The target was pantothenate synthetase, possibly a single domain of it: MRTLATIALDTAAANAAIKSGELTKVMSATLESLKPEAAYFGVRDGRRTAYIIFDMKSPAEMPPFFEPMFHVLEASVELQPVMNADDLRAGLEAYGHG

The starting binder was a nanobody, numbered sequentially here, as is the target: EVQLVESGGGLVQPGGSLRLSCAASGRTFTVVVMGWYRQAPGKGRELVAGIFSGWGDTGYADSVKGRFTISRDNAKNTLYLQMNSLRPEDTAVYYCAFSVILRDSPGGRGGTYWGQGTLVTVSS

This is the structural model for those sequences.
């Protein structure tokens, strides 16, 4: 299921993790684990925010992903299903035939 | 595959300097994180220095701060580690790693790729 993770980092924790290299380790592990289709980085509501799109195959993938975000980055993590244009077209076609 | 090739390792006396290079080639990618890691005999692999492309920041392990400098050449997809004031405890195999999103696949795909390692020996 295509999922958008919105990850807002605590400013103090992120400053420390950047300087120590812990952010490097967390992000490398995340990319290896989730193999995301896209990752974007910006600022939202005054916090460094990552937007990661990946295929969540099981809810059991959630704790290995978000626990490092909580412990190392004191992050706020939101997960939501999303559609690309192909997903939307397929869903609307199914609705129309249903 | 993304291929990473390290170079610049060797034997150096305490107090000396070395510059490691890591060249990336192969598939088309957007880099998210780059790092240098090291593994001493009988020990686990540890992070030495990293660059996070998202916010452009660099980070260093406490053991190397002030002595090592990580840098990159974006045009060449090359990562560097300048190692100054080398100590015997810096002796290890040094690995580069790129965490990327591949752009030559529909929908992209994240992953981390590792080099083969280059040996650095600091000894009298």
């Amino acid at each position: 299921m295509r999922t958008l993770a919105t990850i807002a980092l605590d400013t103090a924790a992120a400053n420390a993790a950047i300087k120590s290299g812990e952010l490097t380790k967390v992000m490398s592990a995340t990319l290896e684990s989730l193999k995301p289709e896209a990752a974007y980085f910006g600022v939202r509501d005054g916090r460094r925010t990552a937007y990661i799109i990946f295929d969540m195959k099981s809810p059991a993938e959630m704790p290995p992903f978000f626990e490092p975000m909580f412990h190392v980055l004191e992050a706020s993590v939101e997960l939501q299903p999303v559609m690309n244009a192909d997903d939307l077209r397929a869903g609307l076609e199914a609705y129309g035939h249903g | 595959e993304v291929q990473l090739v390290e170079s610049g390792g060797g034997l150096v006396q305490p107090g000396g300097s070395l510059r490691l290079s890591c060249a990336a080639s192969g598939r088309t990618f957007t880099v998210v994180v780059m790092g240098w890691y090291r593994q001493a005999p009988g020990k686990g692999r540890e992070l030495v220095a990293g660059i996070f492309s998202g916010w452009g920041d660099t980070g260093y392990a406490d053991s190397v701060k002030g002595r090592f400098t990580i840098s990159r050449d974006n045009a060449k997809n090359t990562l560097y580690l300048q190692m100054n004031s080398l100590r015997p405890e810096d002796t290890a195999v040094y690995y580069c790693a790129f965490s990327v999103i591949l752009r030559d696949s529909p929908g992209g795909r994240g992953g981390t790729y590792w080099g083969q390692g280059t040996l650095v020996t600091v000894s009298s």

All structures and changes in binding were computed, and none was checked by experiment.

## Variant 1: CDR3

The binder mutations p.Ser99Tyr and p.Arg109Glu replaced a serine that hydrogen-bonded to target Ser28 and touched Leu31, and an arginine near the like-charged target Lys35. The pair was predicted to impair binding severely. No reliable complex emerged, perhaps because tyrosine crowded the target helix, and the starting design was kept.

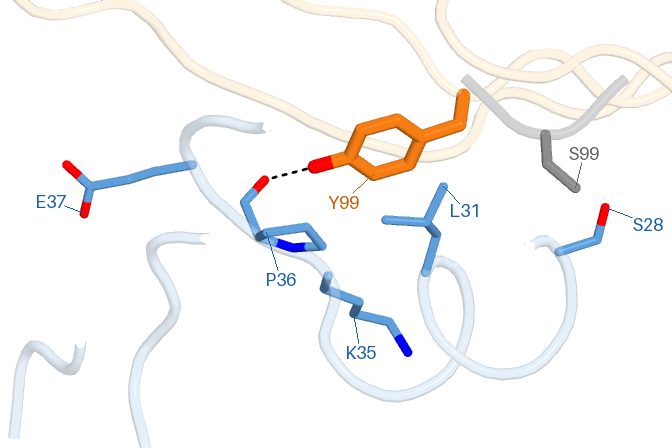
Close-up of p.Ser99Tyr with target Ser28, Leu31 and Lys35, showing the old side chain in gray, the new in orange and target residues in blue. Throughout, dashed lines are the polar contacts of just the one model drawn; the text counts only contacts that most of the models share.

## Variant 2: CDR3

The same serine was changed by p.Ser99Gly, alongside p.Thr112Asn at a threonine that hydrogen-bonded to target Ser28 and Glu32. These were predicted to improve binding, giving a new best design so far. Gly99 only grazed target Leu31, while Asn112 added a hydrogen bond to Ser28. Binder Val33 gained contact with target Ser28, although binder Trp55 lost target Leu23. A closer, more polar fit to the helix may explain the shared gain.

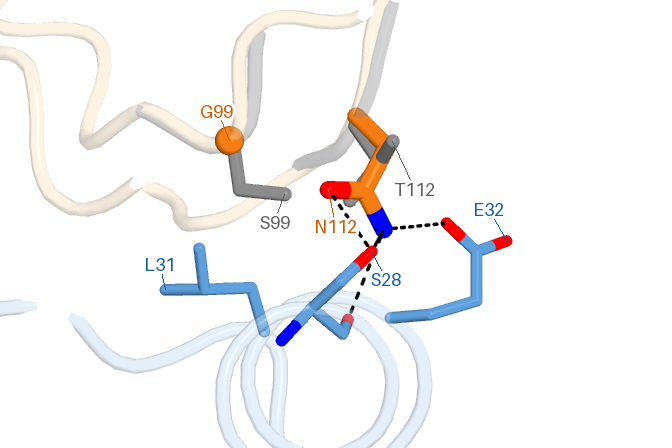
The mutations p.Thr112Asn and p.Ser99Gly with target Ser28, Leu31 and Glu32.

## Variant 3: CDR2 and CDR3

This variant combined p.Gly50Gln, p.Thr58Trp, p.Gly110Val and p.Gly111Met. Binder Gly110 had formed a backbone hydrogen bond with target Pro36, while the others had only slight contacts. Predicted binding was greatly impaired. The binder could not be placed reliably, possibly because glycines had allowed close approaches that side chains obstructed.

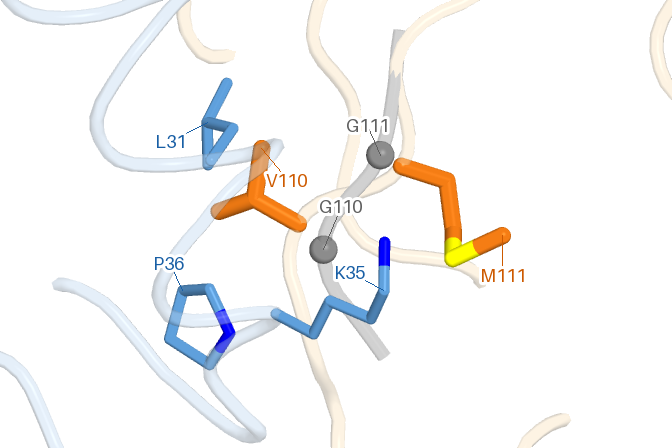
The mutations p.Gly110Val and p.Gly111Met, laid onto the earlier pose, with target Leu31 and Pro36.

## Variant 4: CDR2 and CDR3

Binder Asp57 lay against target Ile18, and binder Gly111 brushed target Leu31. Introducing p.Asp57Arg and p.Gly111Trp was predicted to impair binding. Arg57 kept its contact but approached target Arg48, suggesting charge repulsion, and Trp111 gained little. Binder Trp55 recovered target Leu23, but binder Asn112 lost a hydrogen bond to target Ser28.

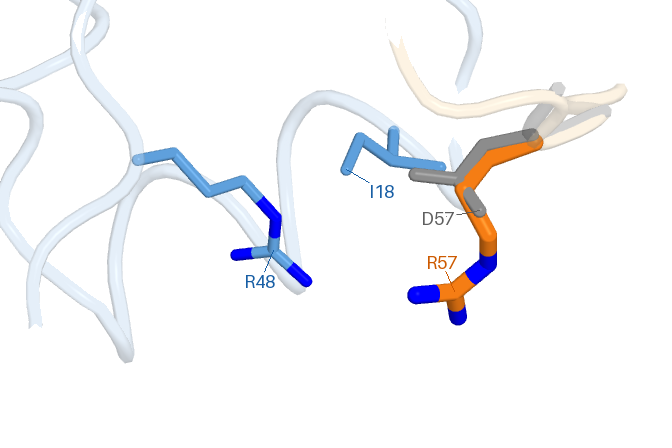
The mutation p.Asp57Arg with target Ile18 and Arg48.

## Variant 5: CDR3

With p.Ile101Met and p.Gly111Ser, the changes fell on an isoleucine resting on the target's strand residues Ala38 and Ala39, and the glycine beside target Leu31. A large impairment of binding was predicted, without a dependable pose. Even these modest changes may have disturbed the loop's shape.

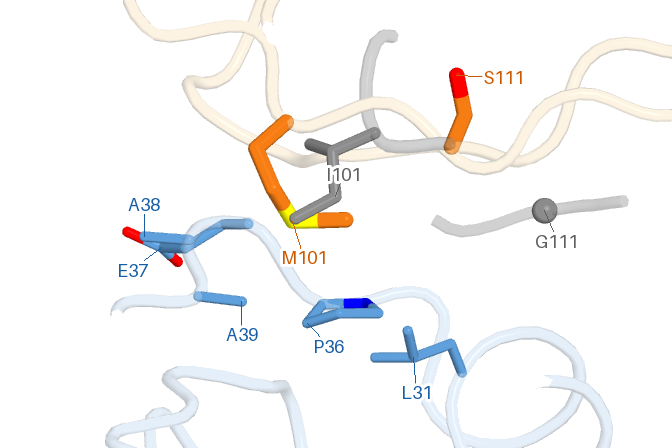
The mutations p.Ile101Met and p.Gly111Ser with target Leu31, Ala38 and Ala39.

## Variant 6: all three CDRs

Here p.Val32Lys, p.Phe52Ile, p.Ile101Trp and p.Gly110Tyr were combined. Binder Val32 had contacted target Leu31 and Phe41, and binder Phe52 had contacted target Leu23, Met27 and Phe41. The set was predicted to impair binding strongly. No credible complex formed, with a lysine charge on this hydrophobic surface one possible cause.

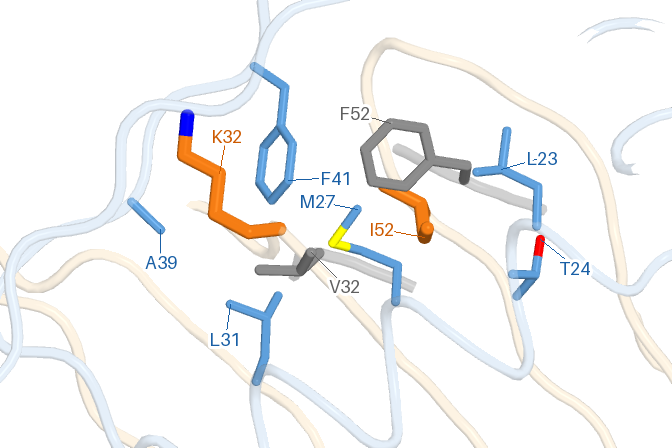
The mutations p.Phe52Ile and p.Val32Lys with target Met27, Leu31 and Phe41.

## Variant 7: all three CDRs

The mutations p.Val32Phe and p.Asp57Tyr, facing target Leu31 and Ile18 respectively, accompanied p.Gly108Glu and p.Arg109Lys, which had skimmed target Pro36 and Glu37. Together they were predicted to impair binding substantially. Phe32 added target Met27 and Ala39, Tyr57 hydrogen-bonded to target Arg48, and Lys109 met target Lys35, while Glu108 made no steady contact. However, hydrogen bonds from binder Tyr60 to target Lys19 and binder Asn112 to target Ser28 disappeared, suggesting that added bulk had shifted the binder.

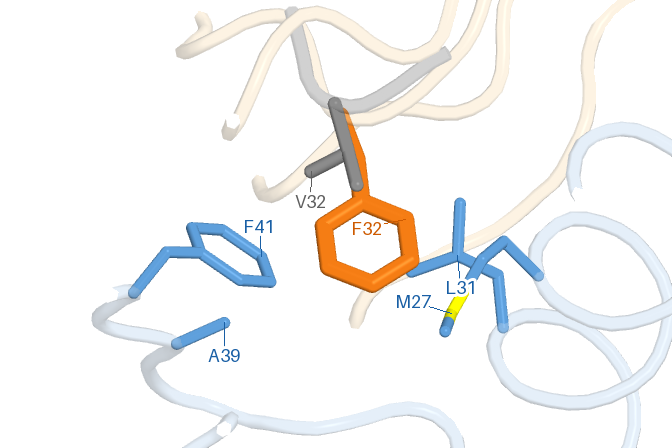
The mutation p.Val32Phe with target Met27, Leu31, Ala39 and Phe41.

## Variant 8: CDR3

Two glycines that lightly touched target Glu37 and Leu31, respectively, were replaced by p.Gly107Asp and p.Gly111Tyr. The prediction was impaired binding. Contacts were essentially unchanged and did not explain this, although an acid near target Glu37 or a stiffer loop could have contributed.

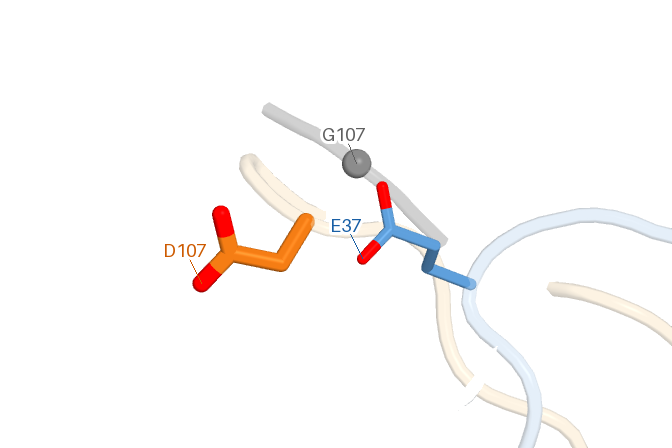
The mutation p.Gly107Asp with target Glu37.

## Variant 9: CDR1 and CDR2

This variant carried p.Val32Phe, p.Met34Leu, p.Trp55Gln and p.Thr58Asn. Binder Trp55 had spanned target Leu9, Phe41, Arg48 and Thr49, whereas Met34 and Thr58 contributed little contact. Modelled binding was heavily impaired, and the pose became uncertain. Glutamine probably could not replace the broad indole surface, though its effect was not isolated.

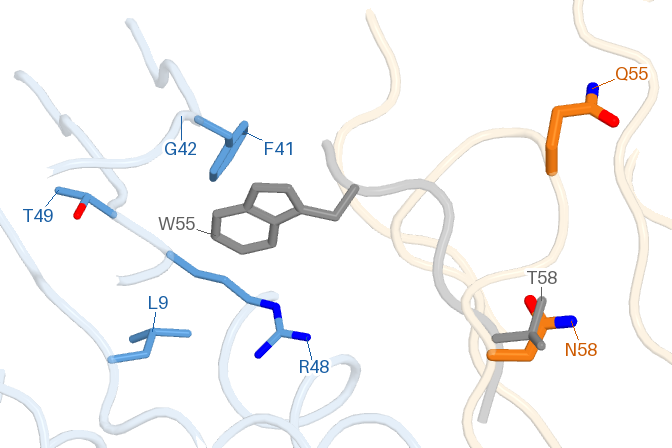
The mutations p.Trp55Gln and p.Thr58Asn, laid onto the earlier pose, with target Leu9, Phe41 and Arg48.

## Variant 10: CDR2

The mutations p.Gly50Arg and p.Phe52Trp enlarged residues beside target Thr24 and Met27, respectively. They were predicted to impair binding greatly. No trustworthy placement was found, plausibly because the target helix left too little room.

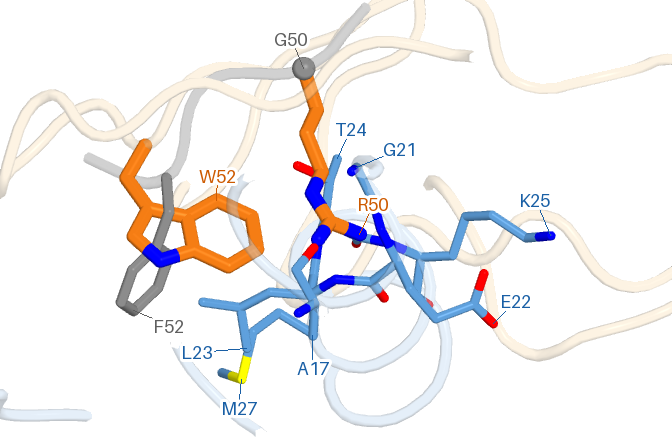
The mutations p.Phe52Trp and p.Gly50Arg, laid onto the earlier pose, with target Leu23, Thr24 and Met27.

## Variant 11: CDR2 and CDR3

Two peripheral mutations, p.Thr58Ser and p.Gly108Arg, joined p.Gly110Phe and p.Asn112Ser, at residues that hydrogen-bonded to target Pro36 and Ser28, respectively. Binding was predicted to be much impaired. The complex was unresolved, perhaps because both CDR3 attachments were disturbed.

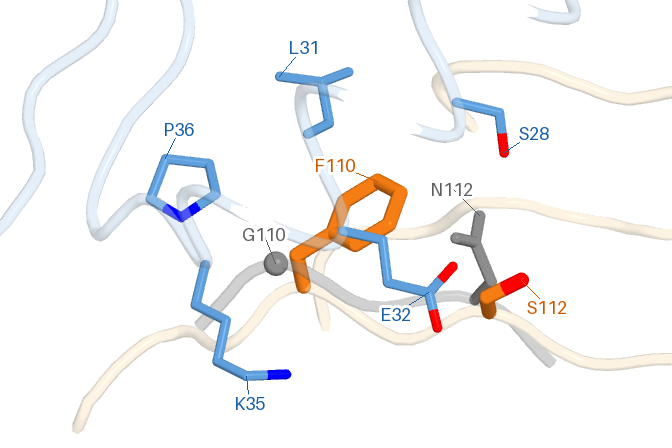
The mutations p.Gly110Phe and p.Asn112Ser with target Ser28, Glu32 and Pro36.

## Variant 12: CDR2 and CDR3

Glycines grazing target Phe41 and Leu31 received p.Gly54Arg and p.Gly111Arg, respectively. These were predicted to impair binding markedly. Arg54 settled against target Phe41, while Arg111 remained marginal. Binder Val32, Ile101 and Asn112 lost interactions with target Leu31, Ala38 and Ser28, respectively, as though the long side chains had loosened the fit.

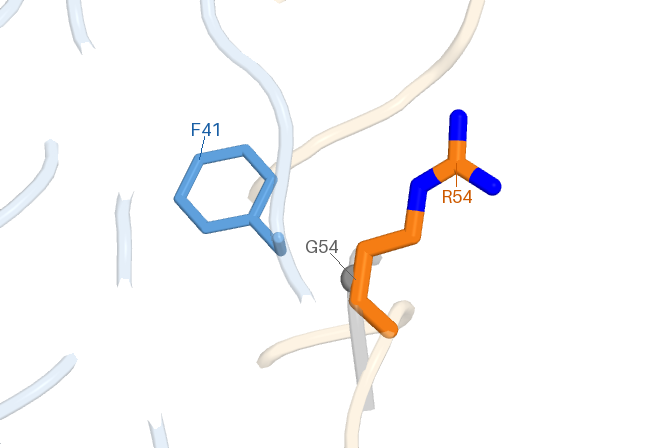
The mutation p.Gly54Arg with target Phe41.

## Variant 13: CDR2

Next, p.Gly50His, beside target Thr24, was paired with p.Asp57Arg, against target Ile18. The computed result was severely impaired binding, with no reliable pose. Since Arg57 had permitted a pose in variant 4, crowding at binder position 50 was a likely contributor.

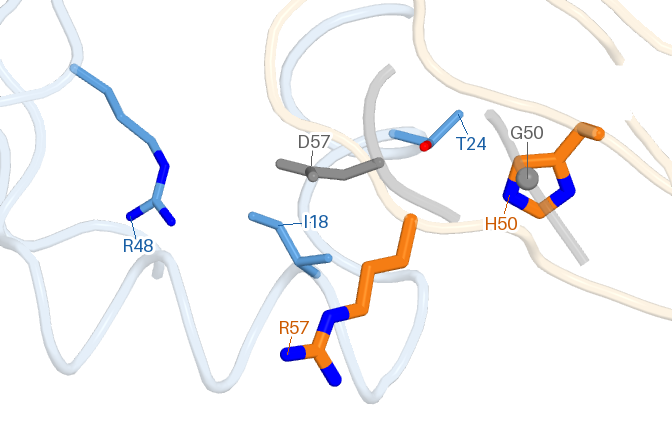
The mutations p.Asp57Arg and p.Gly50His with target Ile18, Thr24 and Arg48.

## Variant 14: all three CDRs

Binder Val33 nestled against the target's helical Thr24, Met27 and Ser28. Its mutation p.Val33Trp came with p.Thr58Trp, p.Arg109Gly and p.Gly110Met. The combination was predicted to impair binding sharply. No convincing complex remained, possibly because tryptophan overfilled the valine's site or the CDR3 backbone moved.

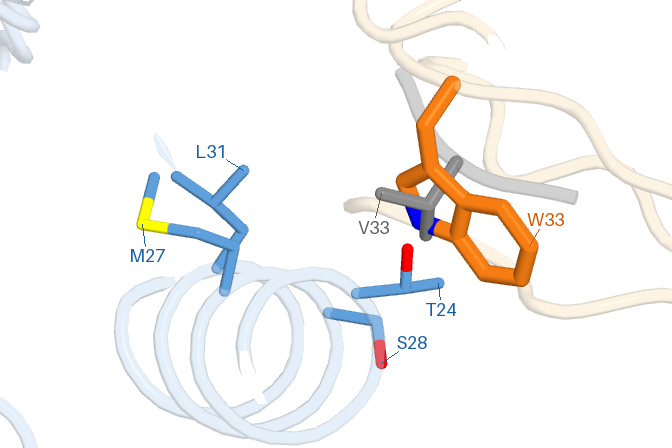
The mutation p.Val33Trp with target Thr24, Met27 and Ser28.

## Variant 15: CDR3

The mutations p.Gly99Trp, p.Arg109Asn, p.Gly111Phe and p.Asn112Gln altered residues along the target surface from Ser28 to Glu37. A major impairment of binding was predicted, and placement was unreliable. As in variant 1, an aromatic ring at binder position 99 may have lacked space.

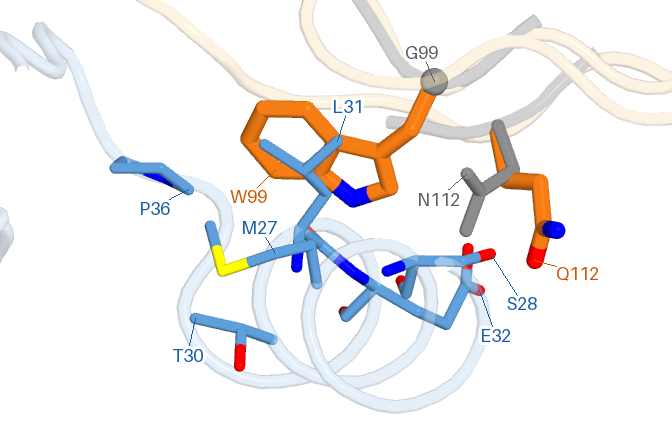
The mutations p.Asn112Gln and p.Gly99Trp, laid onto the earlier pose, with target Ser28, Leu31 and Glu32.

## Variant 16: CDR2 and CDR3

Here p.Thr58Ser accompanied p.Ile101Val, p.Gly110Pro and p.Gly111Ala, whose original residues met target Ala38, Pro36 and Leu31, respectively. The variant was predicted to impair binding profoundly and gave no dependable pose. Proline restricts the backbone and lacks an amide hydrogen, so it may have disrupted the pairing with target Pro36.

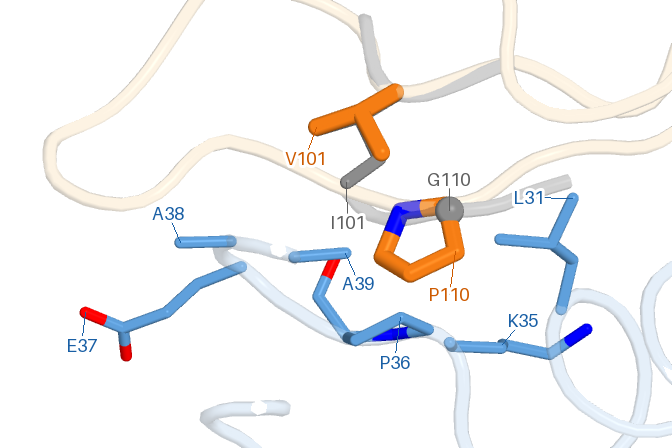
The mutations p.Gly110Pro and p.Ile101Val, laid onto the earlier pose, with target Pro36, Ala38 and Ala39.

## Variant 17: all three CDRs

The mutations p.Val33Gln and p.Asn112His replaced two partners of target Ser28, alongside p.Gly59Ser near target Lys19 and p.Gly111Trp near target Leu31. Predicted binding was drastically impaired. The binder found no clear position, perhaps because all four replacements were larger.

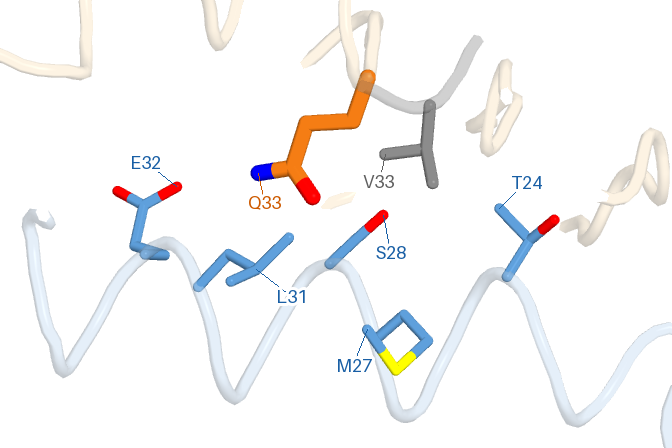
The mutation p.Val33Gln with target Thr24, Met27 and Ser28.

## Variant 18: all three CDRs

This variant combined p.Val32Ile and p.Asp57Arg, facing target Leu31 and Ile18, respectively, with p.Gly108Ala and p.Gly110Leu near target Pro36. It was predicted to impair binding severely. As with every variant replacing binder Gly110, no reliable complex resulted, suggesting a need for glycine's backbone freedom.

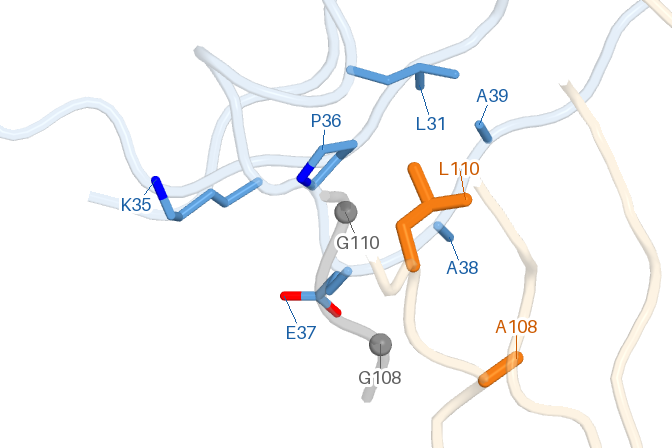
The mutations p.Gly110Leu and p.Gly108Ala with target Lys35, Pro36 and Glu37.

## Variant 19: CDR2

The mutations p.Ile51Glu, p.Phe52Asp, p.Ser53Ala and p.Asp57Ser were made together. Binder Phe52 had contacted target Leu23, Met27 and Phe41, and binder Asp57 lay against target Ile18; Ile51 grazed target Thr24, while Ser53 had no steady partner. The set was predicted to improve binding and became the best design so far. Asp52 retained only target Met27, and the other three positions were unchanged in contact. These contacts did not explain the gain, which may have reflected a better loop conformation.

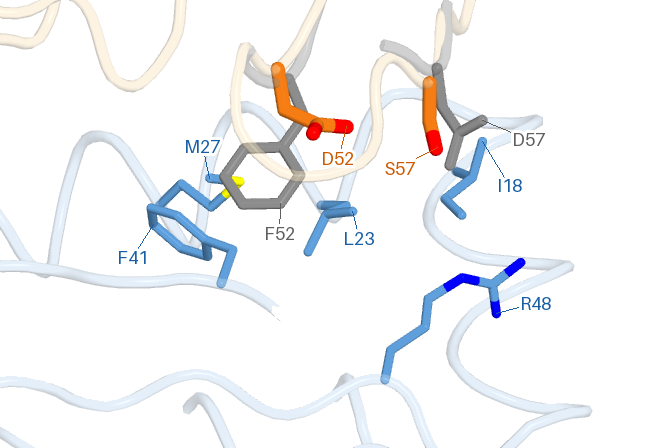
The mutations p.Phe52Asp and p.Asp57Ser with target Ile18, Met27 and Phe41.

## What the predictions favored

The best design overall carried p.Ile51Glu, p.Phe52Asp, p.Ser53Ala, p.Asp57Ser, p.Ser99Gly and p.Thr112Asn. It was predicted to bind far better than the starting design, with moderate confidence in the modelled interface.

Its sequence was: EVQLVESGGGLVQPGGSLRLSCAASGRTFTVVVMGWYRQAPGKGRELVAGEDAGWGSTGYADSVKGRFTISRDNAKNTLYLQMNSLRPEDTAVYYCAFGVILRDSPGGRGGNYWGQGTLVTVSS

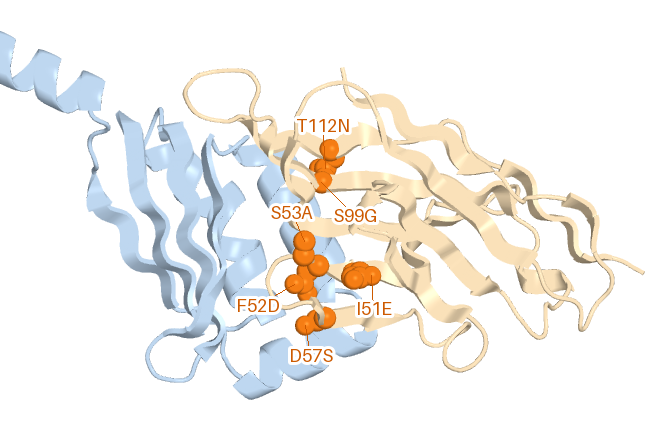
The whole final complex, with the target pale blue, the binder pale orange and side chains differing from the start as orange spheres.

The predictions favored compact hydrophobic binder residues on the target's helix and adjoining strand: Val32 on Leu31 and Phe41, Val33 on Thr24 and Met27, framework Leu47 on Thr24 and Lys25, and Ile101 on Ala38 and Ala39. The binder's large aromatic Trp55 covered target Leu9, Leu23, Phe41 and Arg48 and hydrogen-bonded to the Gly42 backbone. Polar attachments came from binder Asn112 at target Ser28, and from the backbones of binder Tyr60 and Gly110 at target Lys19 and Pro36.

Because mutations were always combined, individual preferences remained inferences. The models favored glycine at binder positions 50, 99, 110 and 111, and short polar side chains at 52, 57 and 112. They disfavored positive charge near target Arg48 and added bulk against the helix, and extra contacts did not help when existing ones were lost.